# A nanobody interface with TadA

The target is the bacterial Flp pilus assembly complex ATPase component TadA.

Target sequence: MVAALRTIMDPSLNIITVEDPVEYFIEGARQVKLNPKLDFEGALRAILRHDPDIVMVGEMRDKTTAEIAIKLANTGHLTLSTLHTNDAPSALSRLFKMGVEPFLIAYSVNIVVAQRLIRKLCTRCRAKVKDLDRVALGKLGLSEQEIDAGTFFRPVGCIDCLKGYKGRVAIHEALYFSRDIRQLILNAGDSINEEALRQMAIDNGMVTLRQRALDLLKTGVTSIDEVTAATSED

Starting nanobody, numbered sequentially rather than by an antibody scheme: QVQLVESGGGLVQSGDSLRLSCTASGRSIILFVMGWYRQAPGKRRELVADIFIKPLINYADSVKGRFTISRDNTKDTVYLQMNSLKPEDTAVYYCNARDLRSGEDYWGKGTQVTVSS

Predicted starting complex, target first:
Amino acid sequence: MVAALRTIMDPSLNIITVEDPVEYFIEGARQVKLNPKLDFEGALRAILRHDPDIVMVGEMRDKTTAEIAIKLANTGHLTLSTLHTNDAPSALSRLFKMGVEPFLIAYSVNIVVAQRLIRKLCTRCRAKVKDLDRVALGKLGLSEQEIDAGTFFRPVGCIDCLKGYKGRVAIHEALYFSRDIRQLILNAGDSINEEALRQMAIDNGMVTLRQRALDLLKTGVTSIDEVTAATSED
Amino acid sequence: QVQLVESGGGLVQSGDSLRLSCTASGRSIILFVMGWYRQAPGKRRELVADIFIKPLINYADSVKGRFTISRDNTKDTVYLQMNSLKPEDTAVYYCNARDLRSGEDYWGKGTQVTVSS
């Protein structure tokens, strides 16, 4: 979250955070620390008096934190928070499991961004794959043309890397809440159909984590094993 | 209320470049996801590119490496630089703005891009 907030920092923006505790100092932001004298409700009232452009609520680990983020979002402020989730559609199921009502999700959430880190192959020792498993690559989502045009590598290992890998790269997917997405959430009943949600988002232009990872794979930035591990859906 | 005005469309030859602009009025676009969509005759409107901040830029596969989206928040303007144009890029191009605070969408009237072979 801190890296994402630093990326959107702009001097013209009034940014306030609510944290318990404040773990990292963020230059240019007003970071509010919760304590026995200042609970989330008191912090919320104080924040709204400042009319912030962006409010960051710390990781949503429970219903209490999620309710605060929703209350702030319902006031028309850009509210940022985090969840531990595999992809953008799964975040909505996580909110359901926390006890957040579908109506509040549908009208309080405007975007979900999922991020994964993928290890990069060491450029000194990576080796071209001689016997491609074309069935496995097709199963991951590559077309025959992409397989033919791509260059695929595997990890080896050398003195300059850790078991064939050196460094990481981020991949992102962004699920924007269109009218049809909101309607699907409202009609979900007690649980969200993640597959229907994912497909609707794809139809609306979402580039999935899998597709982002495949772009890295076919240019030799990462390995088949990394793509499989980082973008497996369970 | 936000109004979006596209410009920069036209008729060009295959291999040429064009730069589309979309200027917003009514509100600052700093907290908006800005995007370009296109619609060819008889086809559905499709995403070309969108941008919020640098890590959150999307491109359609058909335009990757050829098109570049950018934004200038001080001018409330989003740009689409279109290089190496192909006849299949022929469409009406629409600017879209989504307010991340409210979730409301705004659309421009569109600008025609025609690429002859």
């Amino acid at each position: 979250m801190v890296a994402a907030l630093r990326t959107i920092m702009d001097p013209s923006l009034n940014i306030i955070t609510v944290e318990d505790p404040v773990e990292y100092f963020i230059e240019g932001a007003r970071q509010v620390k919760l304590n026995p004298k200042l609970d989330f409700e008191g912090a919320l009232r104080a924040i709204l008096r400042h009319d912030p452009d962006i409010v960051m609520v710390g990781e949503m680990r429970d219903k209490t934190t999620a309710e605060i983020a929703i209350k702030l979002a319902n006031t028309g402020h850009l509210t940022l928070s985090t969840l531990h989730t595999n992809d953008a559609p799964s975040a909505l199921s996580r909110l359901f499991k926390m006890g957040v009502e579908p109506f509040l999700i549908a009208y309080s959430v405007n975007i979900v961004v999922a991020q994964r880190l993928i290890r990069k192959l060491c450029t000194r020792c990576r080796a071209k794959v001689k016997d491609l498993d074309r069935v496995a690559l097709g199963k991951l989502g590559l077309s025959e043309q992409e397989i033919d045009a791509g260059t695929f590598f595997r990890p080896v290992g050398c003195i300059d890397c850790l078991k064939g890998y050196k460094g990481r790269v981020a991949i992102h997917e962004a699920l924007y809440f269109s009218r049809d997405i909101r309607q699907l959430i409202l009609n979900a009943g007690d649980s969200i159909n993640e597959e229907a949600l994912r497909q609707m988002a794809i139809d609306n232009g979402m580039v999935t984590l899998r597709q982002r990872a495949l772009d890295l794979l076919k240019t030799g930035v990462t390995s088949i094993d990394e793509v499989t591990a980082a973008t497996s859906e369970d | 209320q936000v109004q979006l005005v596209e410009s920069g469309g036209g008729l060009v030859q295959s291999g040429d470049s064009l730069r589309l602009s979309c200027t917003a009025s009514g509100r600052s676009i700093i907290l908006f996801v800005m995007g370009w969509y296109r619609q060819a005759p008889g086809k559905r409107r499709e995403l070309v590119a969108d941008i919020f901040i640098k890590p959150l830029i999307n491109y359609a596969d058909s335009v990757k490496g050829r098109f570049t989206i950018s934004r200038d928040n001080t001018k409330d303007t989003v740009y689409l630089q279109m290089n190496s144009l192909k006849p299949e890029d022929t469409a009406v191009y629409y600017c879209n703005a989504r307010d991340l605070r409210s979730g409301e969408d705004y659309w421009g009237k569109g600008t025609q891009v025609t690429v002859s072979s």

All structures and binding outcomes described here are computed predictions, not measurements.

## CDR3 and CDR1 around target L78

The first mutant carries R101K in CDR3. Binder R101 lies against target loop residues G76 and H77 and strand residue L78, and makes a backbone hydrogen bond to target N110. Predicted binding is weaker, so the starting nanobody remains the template, the best design so far on which each mutant is built. The mutant cannot be placed reliably on the target. Since lysine keeps the positive charge, arginine's reach or flat guanidinium group may be what matters.

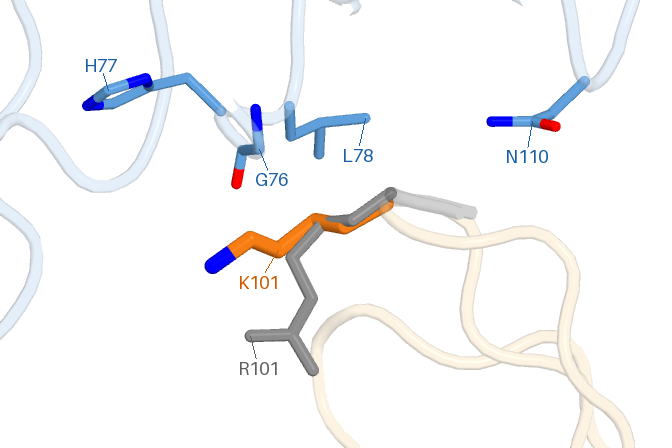
R101K beside target G76, H77, L78 and N110, with the old side chain gray, the new one orange and target residues blue. The close-ups each come from a single predicted structure, whose polar contacts are dashed; a bond that most other predictions lack is treated as absent in the text.

R101D replaces the same arginine, which rests along target G76 to L78, with a short acidic residue. Again predicted binding weakens, and R101 stays. No dependable binding mode emerges, but both results suggest a preference for arginine's shape.

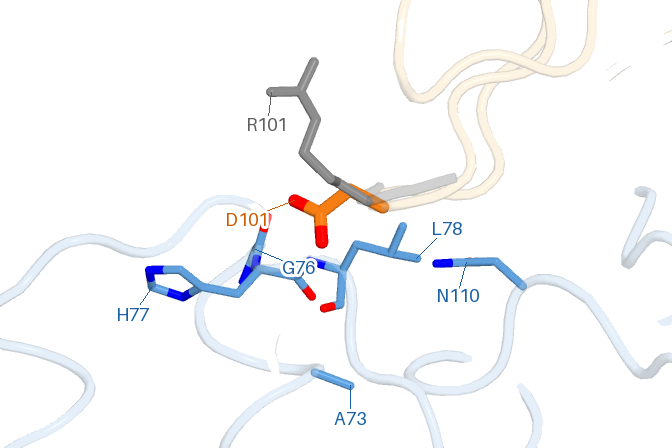
R101D laid onto the template's pose, near target A73, G76, H77, L78 and N110.

The next mutant combines L31F in CDR1 with S102L in CDR3. Binder L31 nestles against target D53, I54 and L78, while binder S102 only grazes target N110. The pair is predicted to bind more weakly and is dropped. Its contacts are uncertain. Phenylalanine may be too bulky for the leucine's site, although either substitution could be responsible.

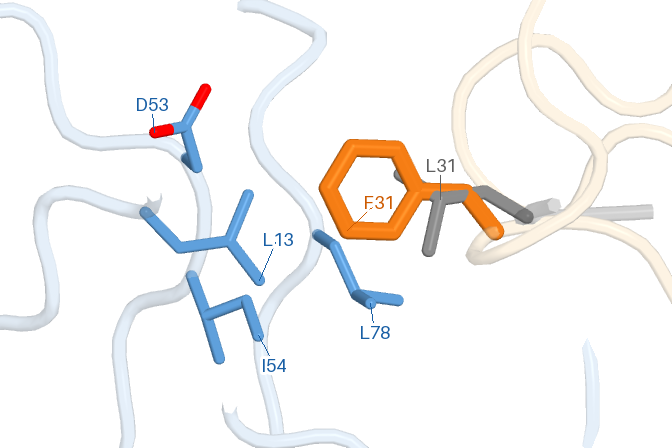
L31F with target L13, D53, I54 and L78.

## CDR2 beside the target loop at G205 to V207

Y59A removes a CDR2 aromatic ring that makes only glancing contact with target V207. Predicted binding is stronger, and this mutant becomes the template. The alanine lightly brushes target G205 and V207, and neighboring binder N58 now packs against G205. Removing the ring may let this stretch of CDR2 settle closer to the target loop.

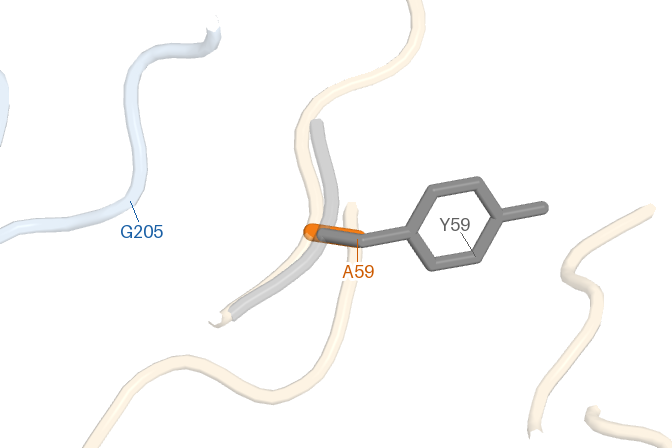
Y59A near target G205, with the earlier binder laid onto the new pose.

N58Q lengthens the adjacent side chain by a methylene group. In the template, binder N58 hydrogen-bonds to the backbone of target A174 and V207 and lies against G205 and M206. Predicted binding becomes much stronger, and Q58 is carried forward. The glutamine keeps the bond to V207 and packs against M206 and V207. In CDR3, binder L100 gains contact with target Y176, and binder R101 forms its backbone bond to target N110 again. The longer amide probably reaches the loop from a position that better suits the rest of the nanobody.

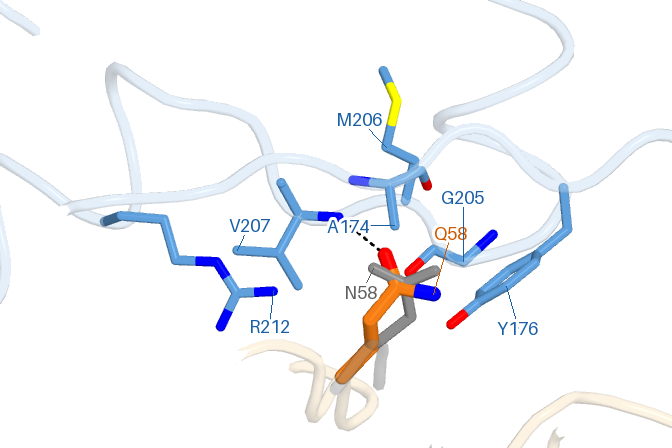
N58Q among target A174, Y176, G205, M206, V207 and R212.

## Positions around target Y176 and neighboring patches

L31I and R98G are introduced together. Binder L31 sits on target I54 and L78, and CDR3 residue R98 skims target Y176 and F177. The mutant has much weaker predicted binding, and the template is retained. No reliable complex is available to inspect. Isoleucine's branching near the backbone could spoil the fit, or glycine could loosen CDR3, but the effects cannot be separated.

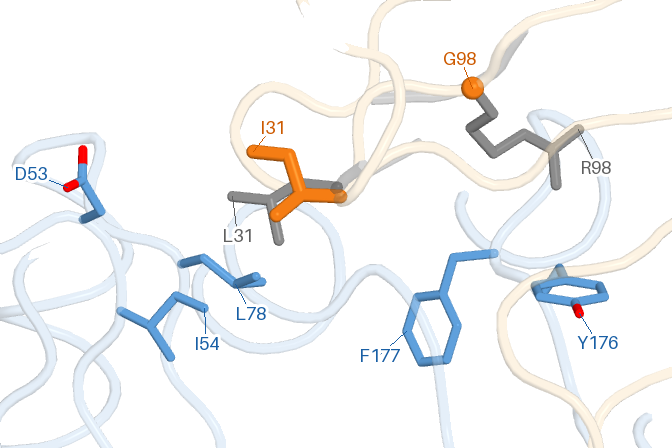
L31I and R98G with target D53, I54, L78, Y176 and F177.

A59T and R98K alter residues at the margins of the interface: binder A59 near target V207, and binder R98 near target Y176 and F177. Predicted binding is essentially unchanged, so neither is kept. T59 remains at the edge of V207, K98 finds no lasting partner, and binder L100 loses its packing against Y176. These contacts seem to contribute little, unless opposing effects cancel.

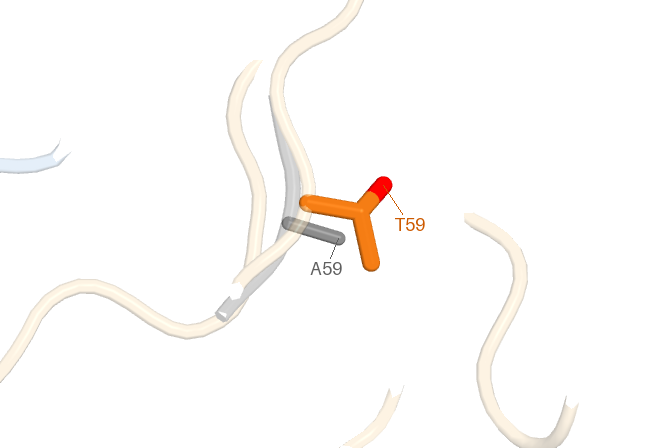
A59T, with no target residue close enough to be drawn.

Another mutant pairs R98Y with S102R. The original binder residues make only faint contact, R98 with target Y176 and F177, and S102 with target N110. Predicted binding stays about level, and the template stands. Y98 hydrogen-bonds to target R182 and the backbone of N110 and F177, and packs against N110 and Y176. Binder R102 still only brushes N110, while binder L100 loses contact with Y176. That loss, or the cost of stripping water from polar groups, may offset the new bonds.

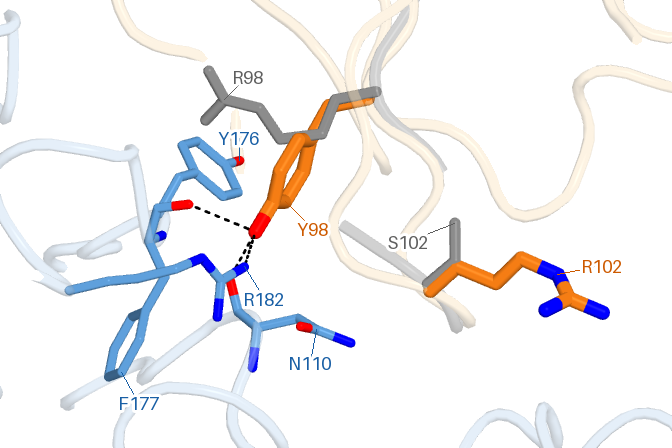
R98Y and S102R beside target N110, Y176, F177 and R182.

In CDR1, I30T is combined with V33P. Binder I30 leans on target D10 and L13, and binder V33 on target Y176. Together they strengthen predicted binding, and both enter the template. T30 has no persistent contact, whereas P33 keeps the packing against Y176. Binder L31 now reaches target I8, and binder R98 settles against Y176, while binder L100 leaves Y176 and binder R101 loses its backbone bond to target N110. Proline may stiffen the loop in a useful shape, and threonine may suit an exposed position, but neither is tested alone.

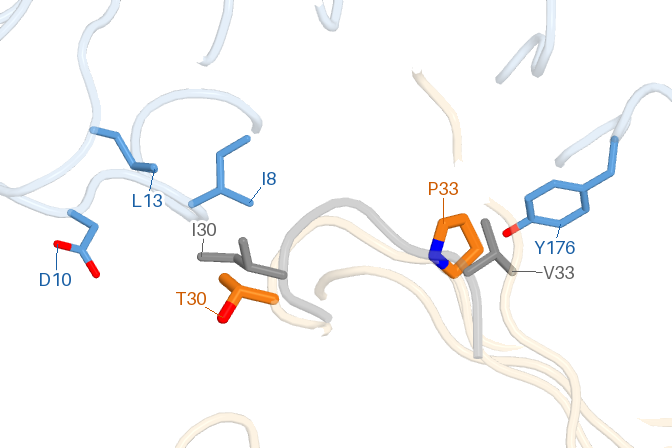
I30T and V33P with target I8, D10, L13 and Y176.

D50N in CDR2 is paired with L100M in CDR3. Binder D50 just reaches target Y176. Binder L100 fits against target L78, N110 and I111 and makes a backbone hydrogen bond to N110. Predicted binding is much weaker, and both are discarded. N50 packs against Y176, and M100 keeps the N110 and I111 interactions but loses L78. Binder L31 parts from target I8, and binder R98 trades Y176 for a bond to the backbone of target F177, close to target R182. Lost hydrophobic packing and repulsion between the arginines are plausible causes.

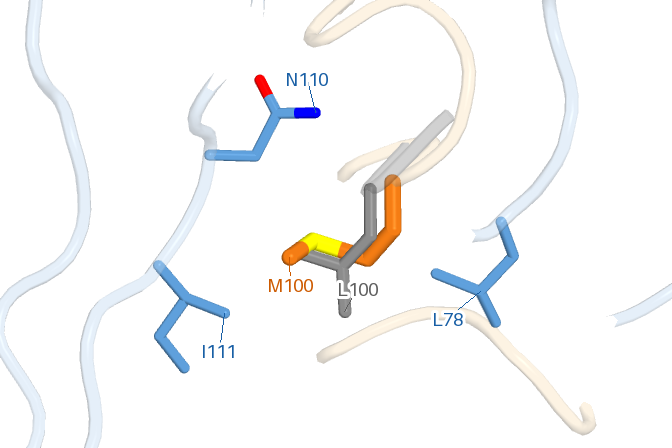
L100M against target L78, N110 and I111.

On its own, D50R reverses the charge of the small binder residue at the edge of target Y176. Much weaker binding is predicted, so D50 stays. The mutant's placement is too uncertain to assign contacts. Arginine may crowd the site, or the negative charge may help organize the binder's loops, an idea also consistent with the mutant containing D50N.

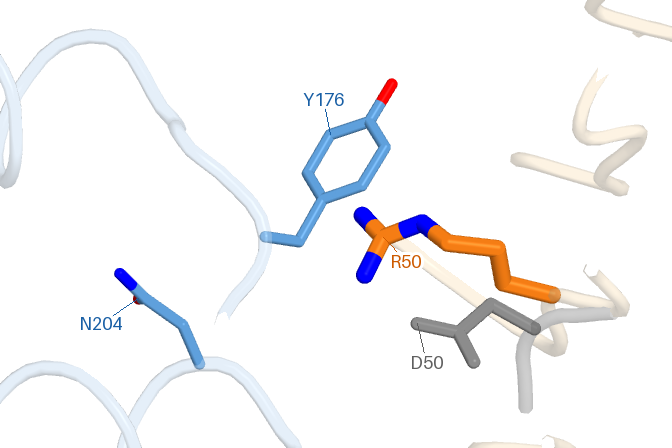
D50R near target Y176 and N204.

## CDR2 from L56 to Q58

L56I shifts the branch point of a binder side chain that rests on target strand residues V113 and H172. There is no appreciable change in predicted binding, and the template keeps leucine. Isoleucine touches the same residues, and binder D50 gains packing against target Y176. The site appears to accept either aliphatic shape at this size.

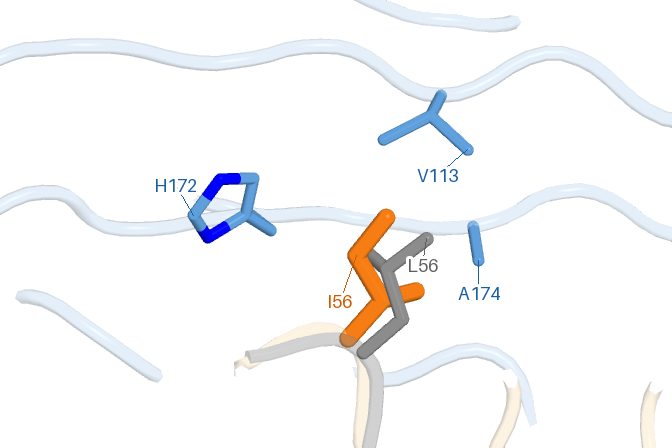
L56I with target V113, H172 and A174.

Q58N restores the starting residue where binder Q58 packs against target V207 and hydrogen-bonds to its backbone. Predicted binding weakens greatly, and glutamine is retained. Asparagine still touches V207 but lacks the hydrogen bond. Because it made that bond in an earlier template, the likely issue is whether the amide can reach it while the rest of the nanobody is well seated.

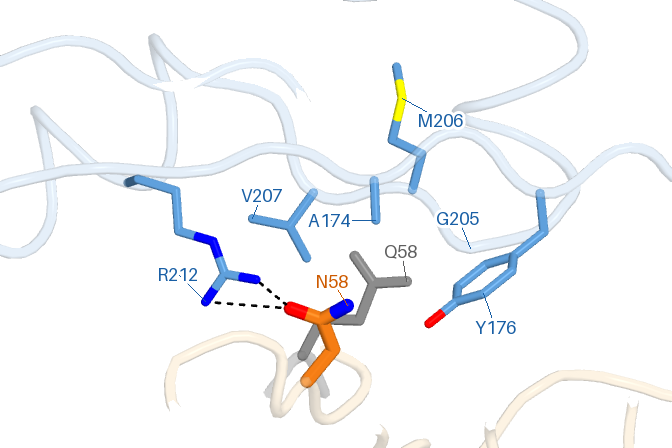
Q58N among target A174, Y176, G205, M206, V207 and R212.

L56F puts an aromatic ring where binder L56 meets target V113 and H172. This mutant is predicted to bind much more weakly and is set aside. Phenylalanine has the same partners, so the contacts alone do not explain the result. Given that isoleucine is tolerated, the larger, rigid ring probably fits poorly.

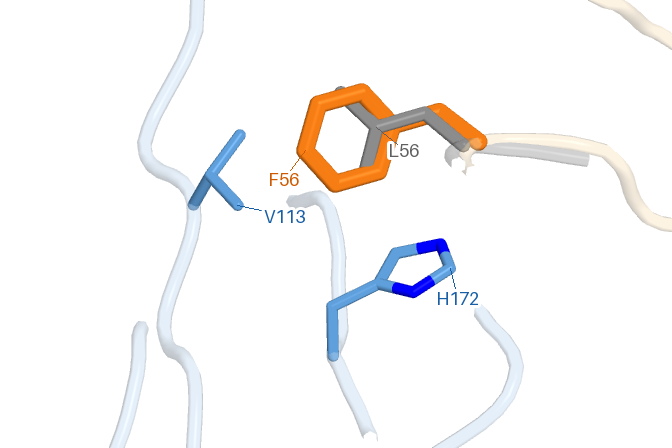
L56F against target V113 and H172.

I57T is combined with the CDR3 substitution L100V. Binder I57 makes a backbone hydrogen bond to target R212, while binder L100 contacts target L78, N110 and I111 and bonds through its backbone to N110. The result is much weaker predicted binding, and neither is adopted. No trustworthy arrangement of the complex emerges. Valine may be too short to span the leucine's patch, or threonine may unsettle CDR2.

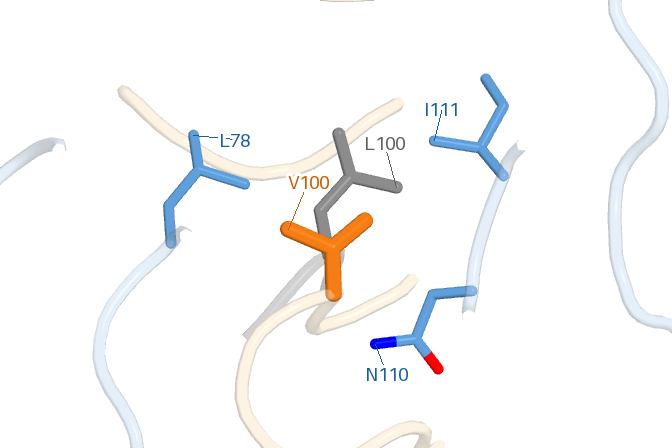
L100V with target L78, N110 and I111.

## The whole interface

The best design carries I30T, V33P, N58Q and Y59A. Its interface is modelled with confidence, and its predicted binding is much stronger than that of the starting nanobody.

Final sequence: QVQLVESGGGLVQSGDSLRLSCTASGRSITLFPMGWYRQAPGKRRELVADIFIKPLIQAADSVKGRFTISRDNTKDTVYLQMNSLKPEDTAVYYCNARDLRSGEDYWGKGTQVTVSS

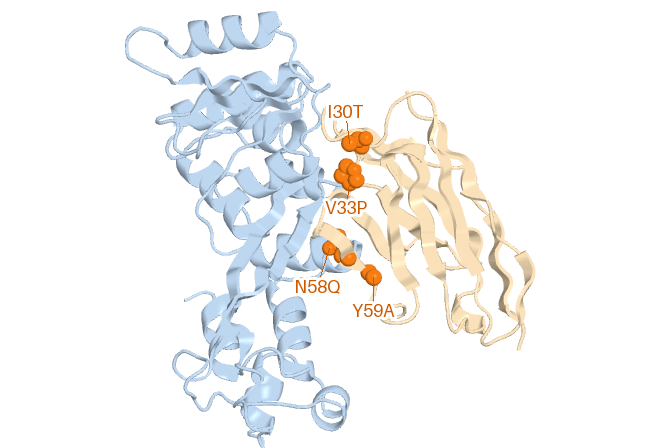
The final complex, with the target pale blue, the binder pale orange and side chains that differ from the start as orange spheres.

The predictions most clearly favor glutamine at binder position 58, bonded to the backbone of target V207, with a small residue beside it at 59. They also favor medium-sized aliphatic side chains on the target's strands: leucine or isoleucine at binder 56 against target V113 and H172, and leucines at binder 31 and 100 around target L78, although the evidence for those leucines comes only from paired substitutions.

Around target Y176, the predictions favor binder D50 and P33, the latter together with T30. Arginine is preferred at binder 101, against target G76 and L78. Binder L47, I53 and P55 add packing, and binder K64 forms a salt bridge with target D215, but these positions are untested. Binder position 98 accepts lysine or tyrosine in the combinations tried, without predicted gain.

The predictions argue against shortening binder Q58, placing phenylalanine at 56 or arginine at 50, and replacing R101 with lysine or aspartate. On this surface, side-chain length and shape appear to matter more than simply adding contacts.